Client: The target is the flagellar FliJ protein from Sphingomonadales: MKTPYDGAMRVQQREIDDVRVAISVQVSQLVQIENNRAEVEAAMEREARIAAGDILFSSHAYVERMCAQRARLREDQAVVDAQLGRLRNKAMAAYSSFKAIESAADSFRTEAERARENAEQAQLDDRSATAFALGRGPVRRRSP

The starting minibinder is: SLSSIKKALETLLILGAIIKEKNDDNDDDDDKKFLKEIKFMIKVLKKIFKKNGNDEESKEILKSFEKRLKKLES

Folding the sequences together gives this model.
Amino acid sequence: MKTPYDGAMRVQQREIDDVRVAISVQVSQLVQIENNRAEVEAAMEREARIAAGDILFSSHAYVERMCAQRARLREDQAVVDAQLGRLRNKAMAAYSSFKAIESAADSFRTEAERARENAEQAQLDDRSATAFALGRGPVRRRSP
Amino acid sequence: SLSSIKKALETLLILGAIIKEKNDDNDDDDDKKFLKEIKFMIKVLKKIFKKNGNDEESKEILKSFEKRLKKLES
Repeated sequence: MKTPYDGAMRVQQREIDDVRVAISVQVSQLVQIENNRAEVEAAMEREARIAAGDILFSSHAYVERMCAQRARLREDQAVVDAQLGRLRNKAMAAYSSFKAIESAADSFRTEAERARENAEQAQLDDRSATAFALGRGPVRRRSP
Repeated sequence: SLSSIKKALETLLILGAIIKEKNDDNDDDDDKKFLKEIKFMIKVLKKIFKKNGNDEESKEILKSFEKRLKKLES
């Protein structure tokens, strides 16, 4: 059954879909960042094992580069984390708005159905009264 | 961070439940793509938790996500 809230629900559904896609994109980005961080940590662990056997002068530039990359990945993660926070807030607001509109649509549908049932009963009552007035009531008459 | 991925997955699962409740037949391709993305993200979380020691809290979180995903698929 159509309600005056159907358009608003479709708008909210599109907002939910948009936020859903945006969240998925950002999570994929975080996954990439986590994989890159794991690679950097593994590389630094291998370098630490090598350094246990000698002085790090020849590996200083390598360690410095790995530390810089780790810091950049940390910064990238913070940016995506902040964006996910904003998208999560949008998602929860869109969810709340959709549920409120859905509830209003349900109430409207319930009231419209009750109004239709009342109108159908009134129409049936009128039909019986009209049939009686025209002499078309229940077959109880015996005299012409 | 892991906290952000966890929170994002919780949000996606909530939004997925709305889609399931409303209409399963409407635009199946978008729903299937969405479920595949959730599955992929859970797999990645498993990998990351394994690398980080796979403690009991991590296991419970993954179990909860997999249960909620199964609800969306059914």

Consultant: All structures and binding effects discussed here are computed, not measured.

Client: Binder Ser1 rests against target Gln77 and hydrogen-bonds to Asp81. Which way does S1H shift affinity?

Consultant: Sharply downward, by prediction. The binder cannot be placed reliably, so no new contacts explain the loss. The starting sequence remains the working design.

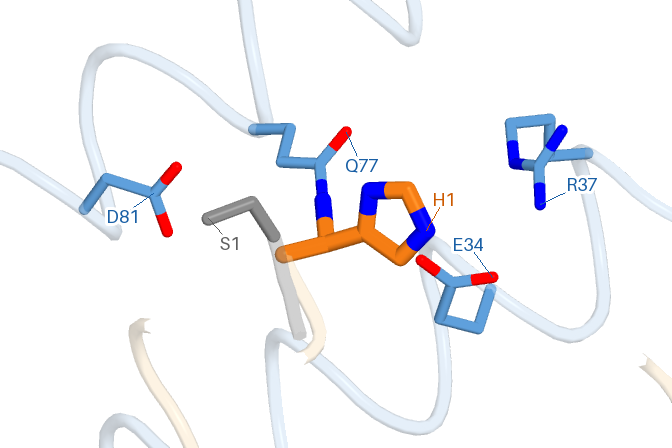
S1H is shown with target Glu34, Arg37, Gln77 and Asp81, with the old side chain gray, the new one orange and target residues blue. These views use one predicted model apiece and draw its polar contacts as dashes; some don't hold up in repeat predictions, and the text doesn't count them.

Client: Leu12, in the binder's first helix, touches target Arg20 and Ile23. True or false: L12G binds less tightly than the working design.

Consultant: True; predicted binding is far weaker, and Leu12 stays. No dependable arrangement emerges, but glycine removes a hydrophobic side chain and tends to loosen helices, and either could matter.

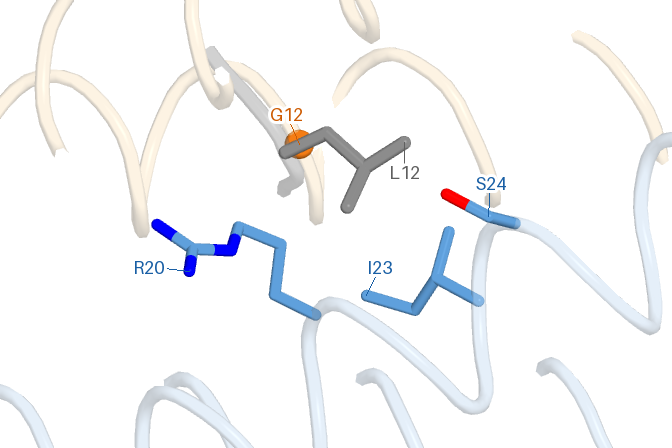
L12G is shown with target Arg20, Ile23 and Ser24.

Client: On that helix, Ala8 meets target Leu84, while Leu15 meets target Ile16 and Arg20. Do A8I and L15I together make the association less stable?

Consultant: Yes, the modelled association is less stable, so neither is kept. Ile8 reaches target Ile23, Leu84 and Arg88, while Ile15 trades the old partners for target Ala91. Branching near the backbone may fit poorly here, but neither substitution can be blamed alone.

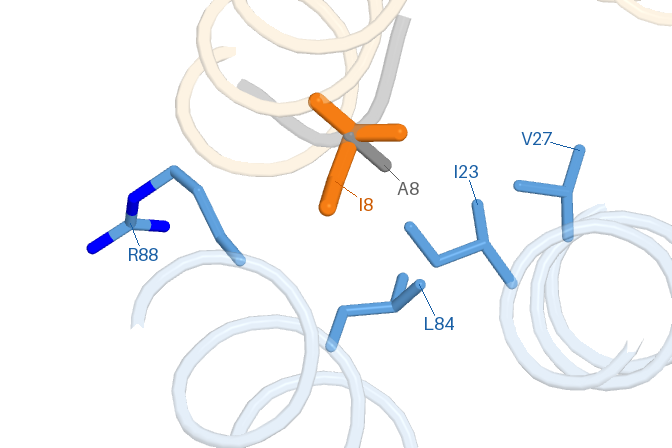
A8I is shown with target Ile23, Val27, Leu84 and Arg88.

Client: I'm tempted to drop S1Y, which replaces the serine touching target Gln77 and Asp81. Would I miss a better binder?

Consultant: Yes, it is predicted to bind far better, and it becomes the working design. Tyr1 lies against target Leu30 and Glu34, and binder Phe40 gains contact with target Val31. The ring plausibly covers surface that serine cannot reach in this arrangement.

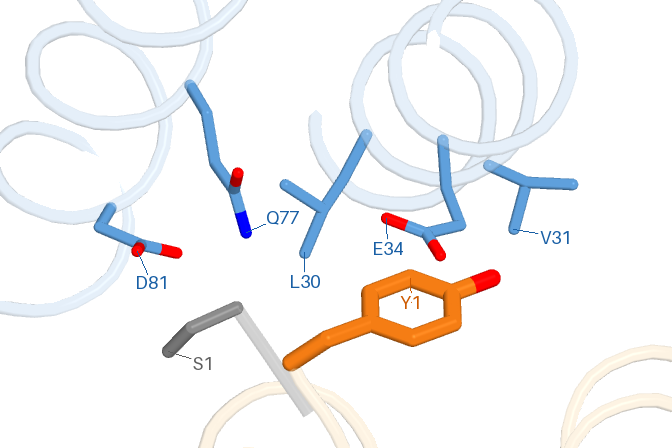
S1Y is shown with target Leu30, Val31, Glu34, Gln77 and Asp81.

Client: Binder Thr11 contacts target Ile23, Arg88 and Met92, and binder Leu12 contacts target Arg20 and Ile23. What do T11F and L12A together do to engagement?

Consultant: Engagement is expected to be much weaker, so both are discarded. The binder's placement is uncertain. Added bulk at position 11, lost packing at 12, or both could be responsible.

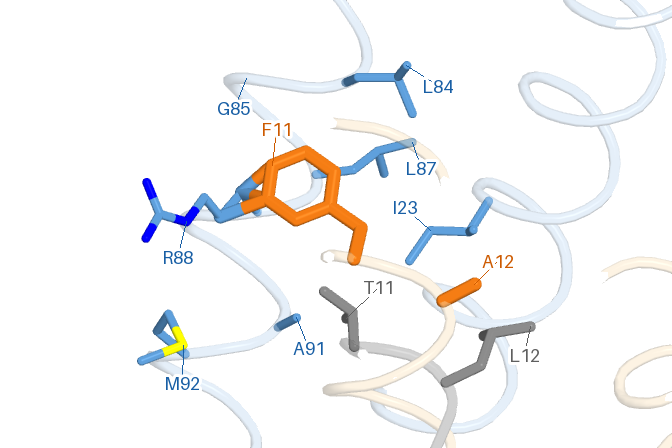
T11F and L12A are shown with target residues including Ile23, Leu87, Arg88 and Met92.

Client: Phe34, in the binder's second helix, leans on target Arg20. Is F34M likely to make the binder stickier?

Consultant: No, predicted binding is about unchanged, and Phe34 stays. Methionine also lies along Arg20, so it may do the same job. The binder shifts, gaining a salt bridge from its Lys7 to target Asp81 while its Tyr1 leaves target Leu30.

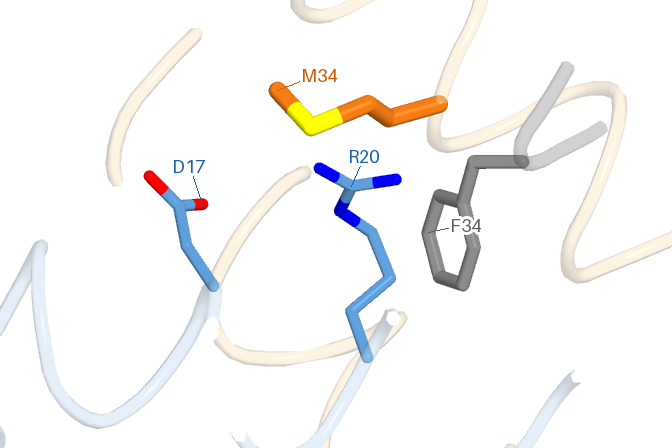
F34M is shown with target Asp17 and Arg20.

Client: Binder Lys22 only grazes target Gln13, as binder Asp30 does target Arg20. Where does affinity go with K22R plus D30G?

Consultant: Neither up nor down appreciably, by prediction, so the pair is left out. Arg22 hydrogen-bonds to target Gln13 and touches Phe98, but the binder moves and its Leu15 loses target Ile16 and Arg20. Gains and losses may cancel.

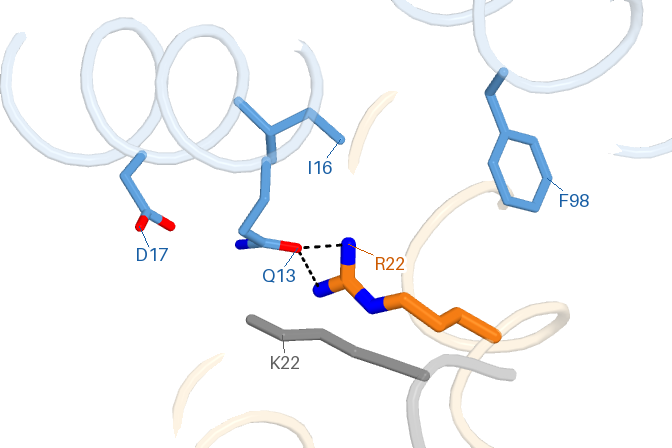
K22R is shown with target Gln13, Ile16, Asp17 and Phe98.

Client: Asn52, in the binder's second helix, has no lasting target contact. True or false: N52Q loosens binding.

Consultant: False; computed binding is roughly equal, and Asn52 stays. Glutamine finds no steady partner either, as one might expect of a similar amide away from the interface.

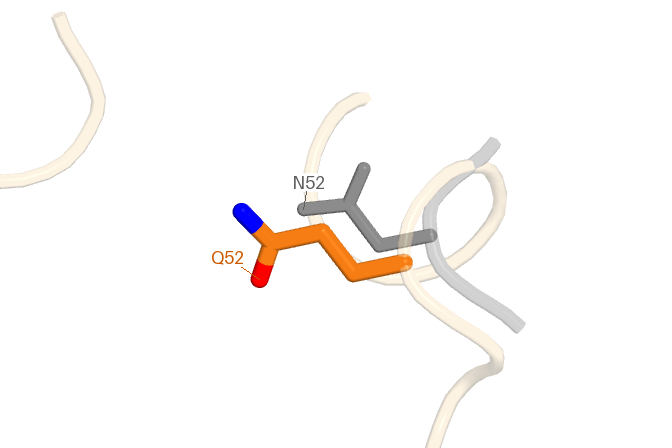
N52Q is shown with no target residue near enough to draw.

Client: Binder Ala8 now just brushes target Ile23 and Val27. Does A8Y destabilize the association?

Consultant: Yes, greatly in the prediction, so alanine stays. Tyr8 presses against target Ile23, Val27 and Leu84, yet binder Leu15 loses target Arg20 and binder Phe40 loses target Val31. The large ring probably acts as a wedge, making its own contacts at the expense of others.

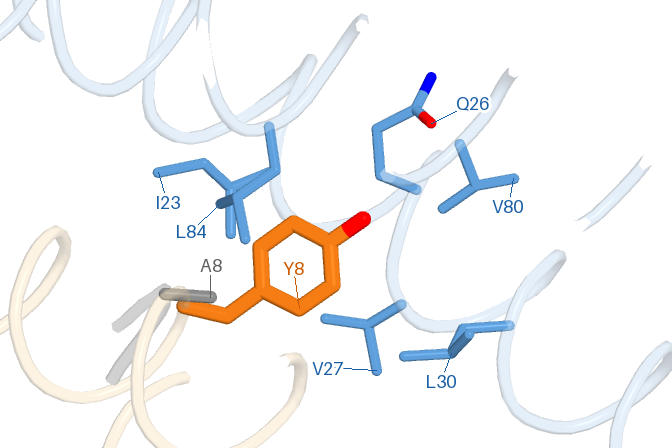
A8Y is shown with target residues including Ile23, Val27 and Leu84.

Client: Binder Glu21 forms a salt bridge with target Lys99 but sits near the target's like-charged Glu102. Would skipping E21Y mean missing a better binder?

Consultant: No, it is expected to bind about the same and is not adopted. Tyr21 settles against target Met9 and Phe98. New packing and relief from repulsion may offset the lost salt bridge.

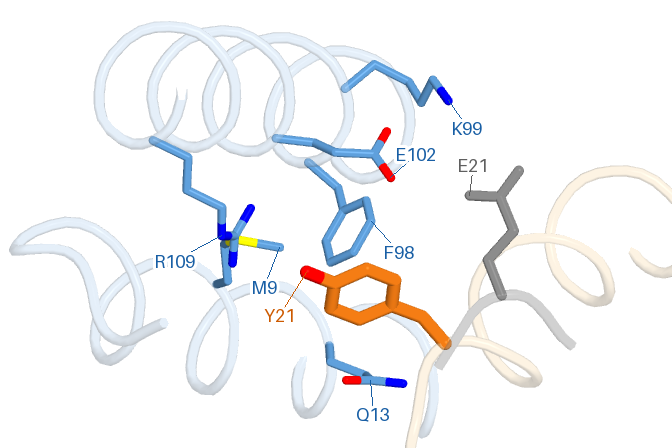
E21Y is shown with target residues including Met9, Phe98, Lys99 and Glu102.

Client: Binder Tyr1 lies against target Leu30 and Glu34. What is the consequence of Y1R for engagement?

Consultant: Much weaker predicted engagement, so Tyr1 stays. Arginine might seem a natural partner for target Glu34, but the binder finds no convincing position, leaving no contacts to explain the result.

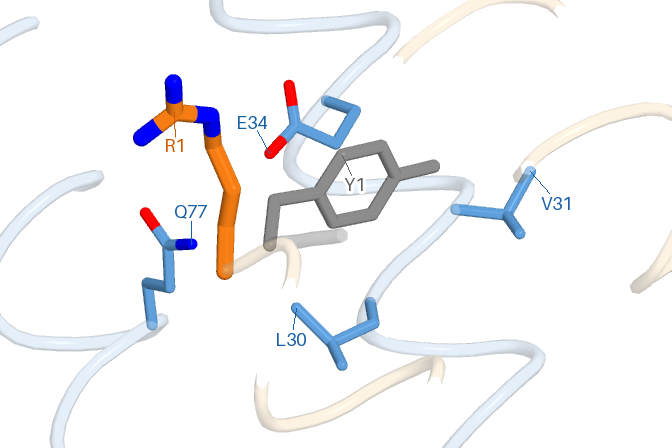
Y1R is shown with target Leu30, Val31, Glu34 and Gln77.

Client: Is Y1T, replacing that same ring beside target Leu30 and Glu34, likely to be stickier?

Consultant: No, it is modelled as far less sticky and is set aside. Thr1 touches and hydrogen-bonds to target Gln77 instead, which apparently cannot replace the ring's packing in this design.

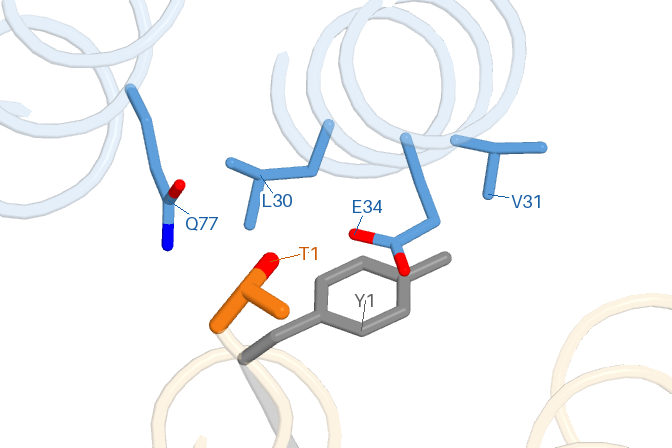
Y1T is shown with target Leu30, Val31, Glu34 and Gln77.

Client: In the binder's second helix, Phe34 touches target Arg20 and Val44 touches target Val31. Which way do F34Q and V44Q together move affinity?

Consultant: Upward, by prediction, and both join Tyr1 in the working design. Gln34 still lies along target Arg20, while Gln44 hardly reaches target Val31. The binder shifts: its Lys7 escapes the like charge of target Arg88, forms a salt bridge with Asp81 and touches Leu84, while its Tyr1 leaves target Leu30. This reseating may help, but similar shifts brought no gain earlier, so the explanation is incomplete. Neither substitution earns the credit alone.

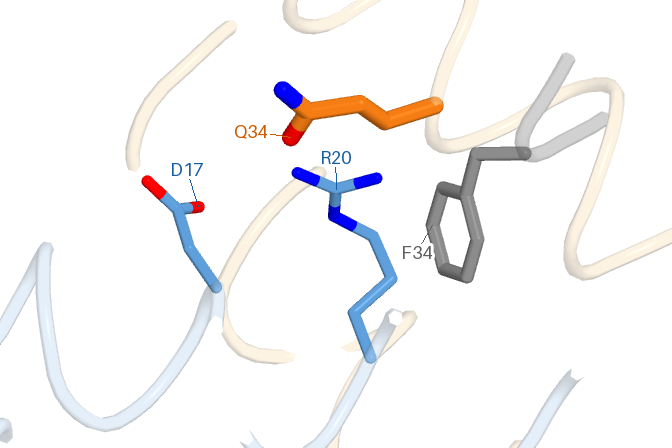
F34Q is shown with target Asp17 and Arg20.

Client: In this arrangement binder Ala8 rests on target Leu84. True or false: A8L binds less tightly than the working design.

Consultant: True, computed binding is weaker, and Ala8 stays. Leu8 contacts target Ile23, Val27, Leu30 and Leu84, but binder Lys7 and Glu10 lose their packing against target Arg88. Every design with a larger residue here fares worse, suggesting that a small one lets the helix sit close.

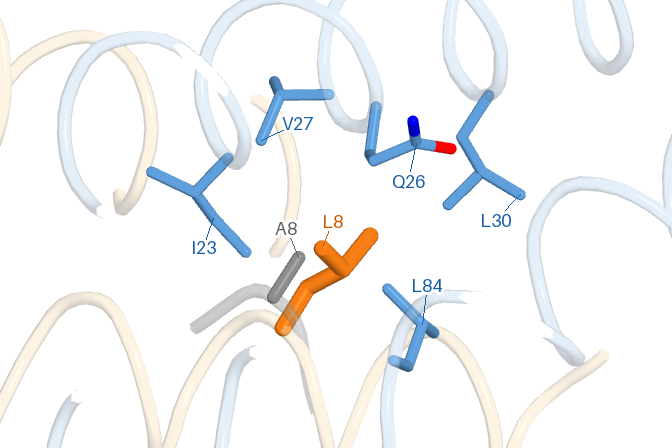
A8L is shown with target Ile23, Gln26, Val27, Leu30 and Leu84.

Client: Binder Ser4 hydrogen-bonds to target Gln77 and Asp81. Does S4T make the association less stable?

Consultant: No, predicted stability is about the same, and Ser4 stays. Thr4 keeps both hydrogen bonds and touches target Leu30, while binder Thr11 loses its bond to the backbone of target Arg88. The hydroxyl shared by serine and threonine is probably what counts.

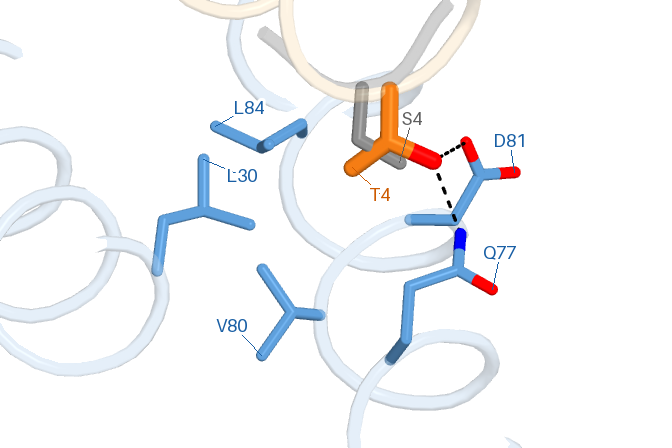
S4T is shown with target Leu30, Gln77, Val80, Asp81 and Leu84.

Client: Binder Thr11 nestles among target Ile23, Leu87 and Arg88, hydrogen-bonding to that arginine's backbone. If I drop the design with T11F alone, do I miss a better binder?

Consultant: No, drop it; predicted binding declines. Phe11 adds target Val19 and Ala91 as partners but cannot make the hydrogen bond, and binder Lys7 loses packing against target Leu84 and Arg88. The ring may be too bulky for the helix to stay well seated.

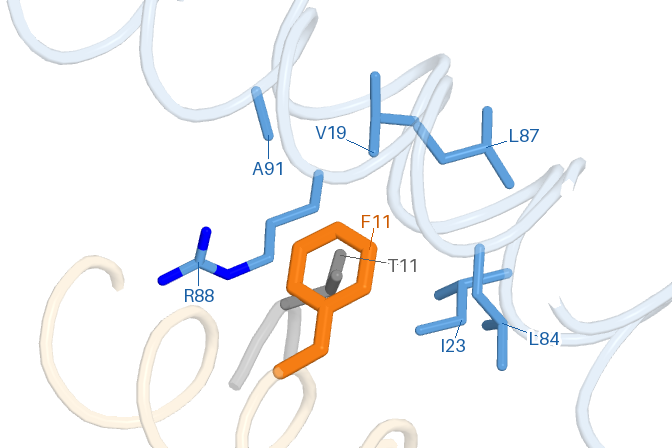
T11F is shown with target Val19, Ile23, Leu84, Leu87, Arg88 and Ala91.

Client: Binder Tyr1 now touches target Glu34 and Gln77, hydrogen-bonding to Glu34 and the Leu30 backbone. What does Y1S do to engagement?

Consultant: Engagement is predicted to strengthen, so serine returns to the working design alongside the two glutamines. Ser1 only skims target Glu34, Arg37 and Gln77, and binder Ser4 gains target Leu30, although binder Lys51 loses a salt bridge to target Glu34. Tyrosine's earlier advantage may have depended on packing against Leu30, which ended when the binder shifted. A small residue may now fit more easily.

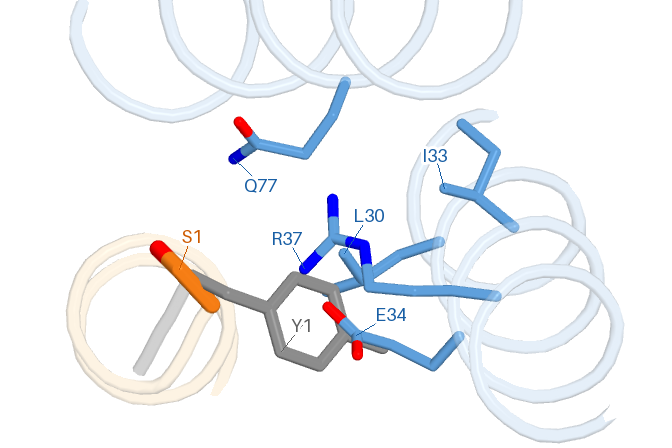
Y1S is shown with target Leu30, Ile33, Glu34, Arg37 and Gln77.

Client: With binder Ser4 now touching target Leu30 as well as bonding to Gln77 and Asp81, is S4T likely to be stickier?

Consultant: No, modelled binding is again about unchanged, and Ser4 stays. Thr4 keeps the same partners, and binder Ser1 gains a hydrogen bond to target Gln77. Either small hydroxyl side chain seems to serve.

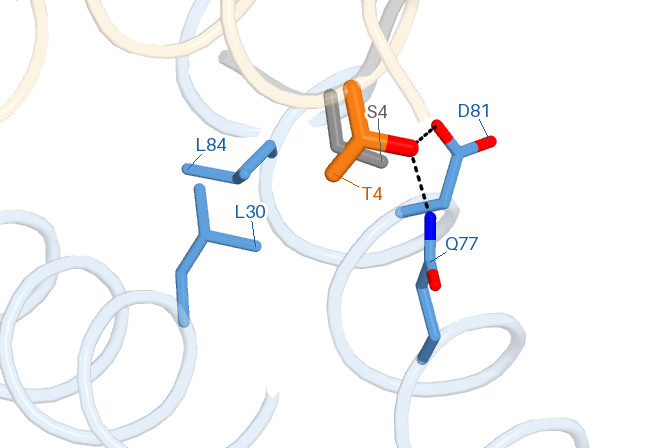
S4T is shown with target Leu30, Gln77, Asp81 and Leu84.

Client: Binder Asp25 sits near another negative charge, target Glu102. In which direction does D25N shift affinity?

Consultant: Neither; expected affinity is about the same, and Asp25 stays. Neutral Asn25 scarcely meets Glu102. The repulsion it removes is probably minor, perhaps because water screens it.

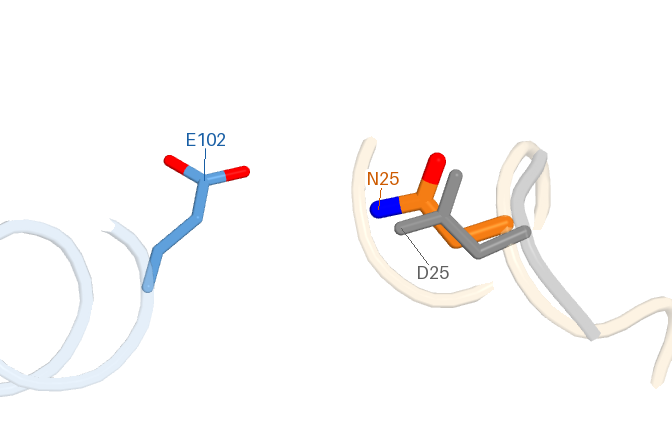
D25N is shown with target Glu102.

Client: Which design is best overall?

Consultant: The one carrying F34Q and V44Q, with position 1 back to serine, which is predicted to bind far better than the start: SLSSIKKALETLLILGAIIKEKNDDNDDDDDKKQLKEIKFMIKQLKKIFKKNGNDEESKEILKSFEKRLKKLES

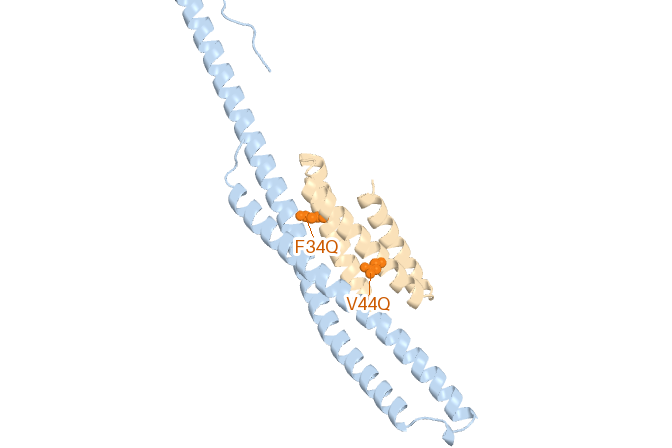
The final complex is shown with the target pale blue, the binder pale orange and side chains that differ from the start as orange spheres.

Client: What does this target want from a binder?

Consultant: The predictions favor a closely seated first helix with modest side chains where it meets the target. That means serine or threonine at binder position 4 for target Gln77 and Asp81, alanine at 8 against target Leu84, and threonine at 11 for the backbone of target Arg88.

Hydrophobic packing continues from binder Leu12 to target Ile23, and from binder Leu15 to target Val19 and Arg20. Binder Ile14 and Ile18 cover the patch around target Tyr95, while binder Lys7 and Glu10 form salt bridges with target Asp81 and Arg88 respectively, though no substitution tests these four.

On the second helix, binder Met41, Leu45 and Ile48 cover the stretch around target Val27 and Val31, and the predictions favor glutamines at binder positions 34 and 44 as a pair. Position 1 depends on context, preferring tyrosine without that pair and serine with it.

The substitutions tried at binder positions 21, 22, 25, 30 and 52 make little predicted difference. What the predictions discourage is bulk at 8 or 11, trimming Leu12, and histidine, arginine or threonine at position 1 in the settings tried.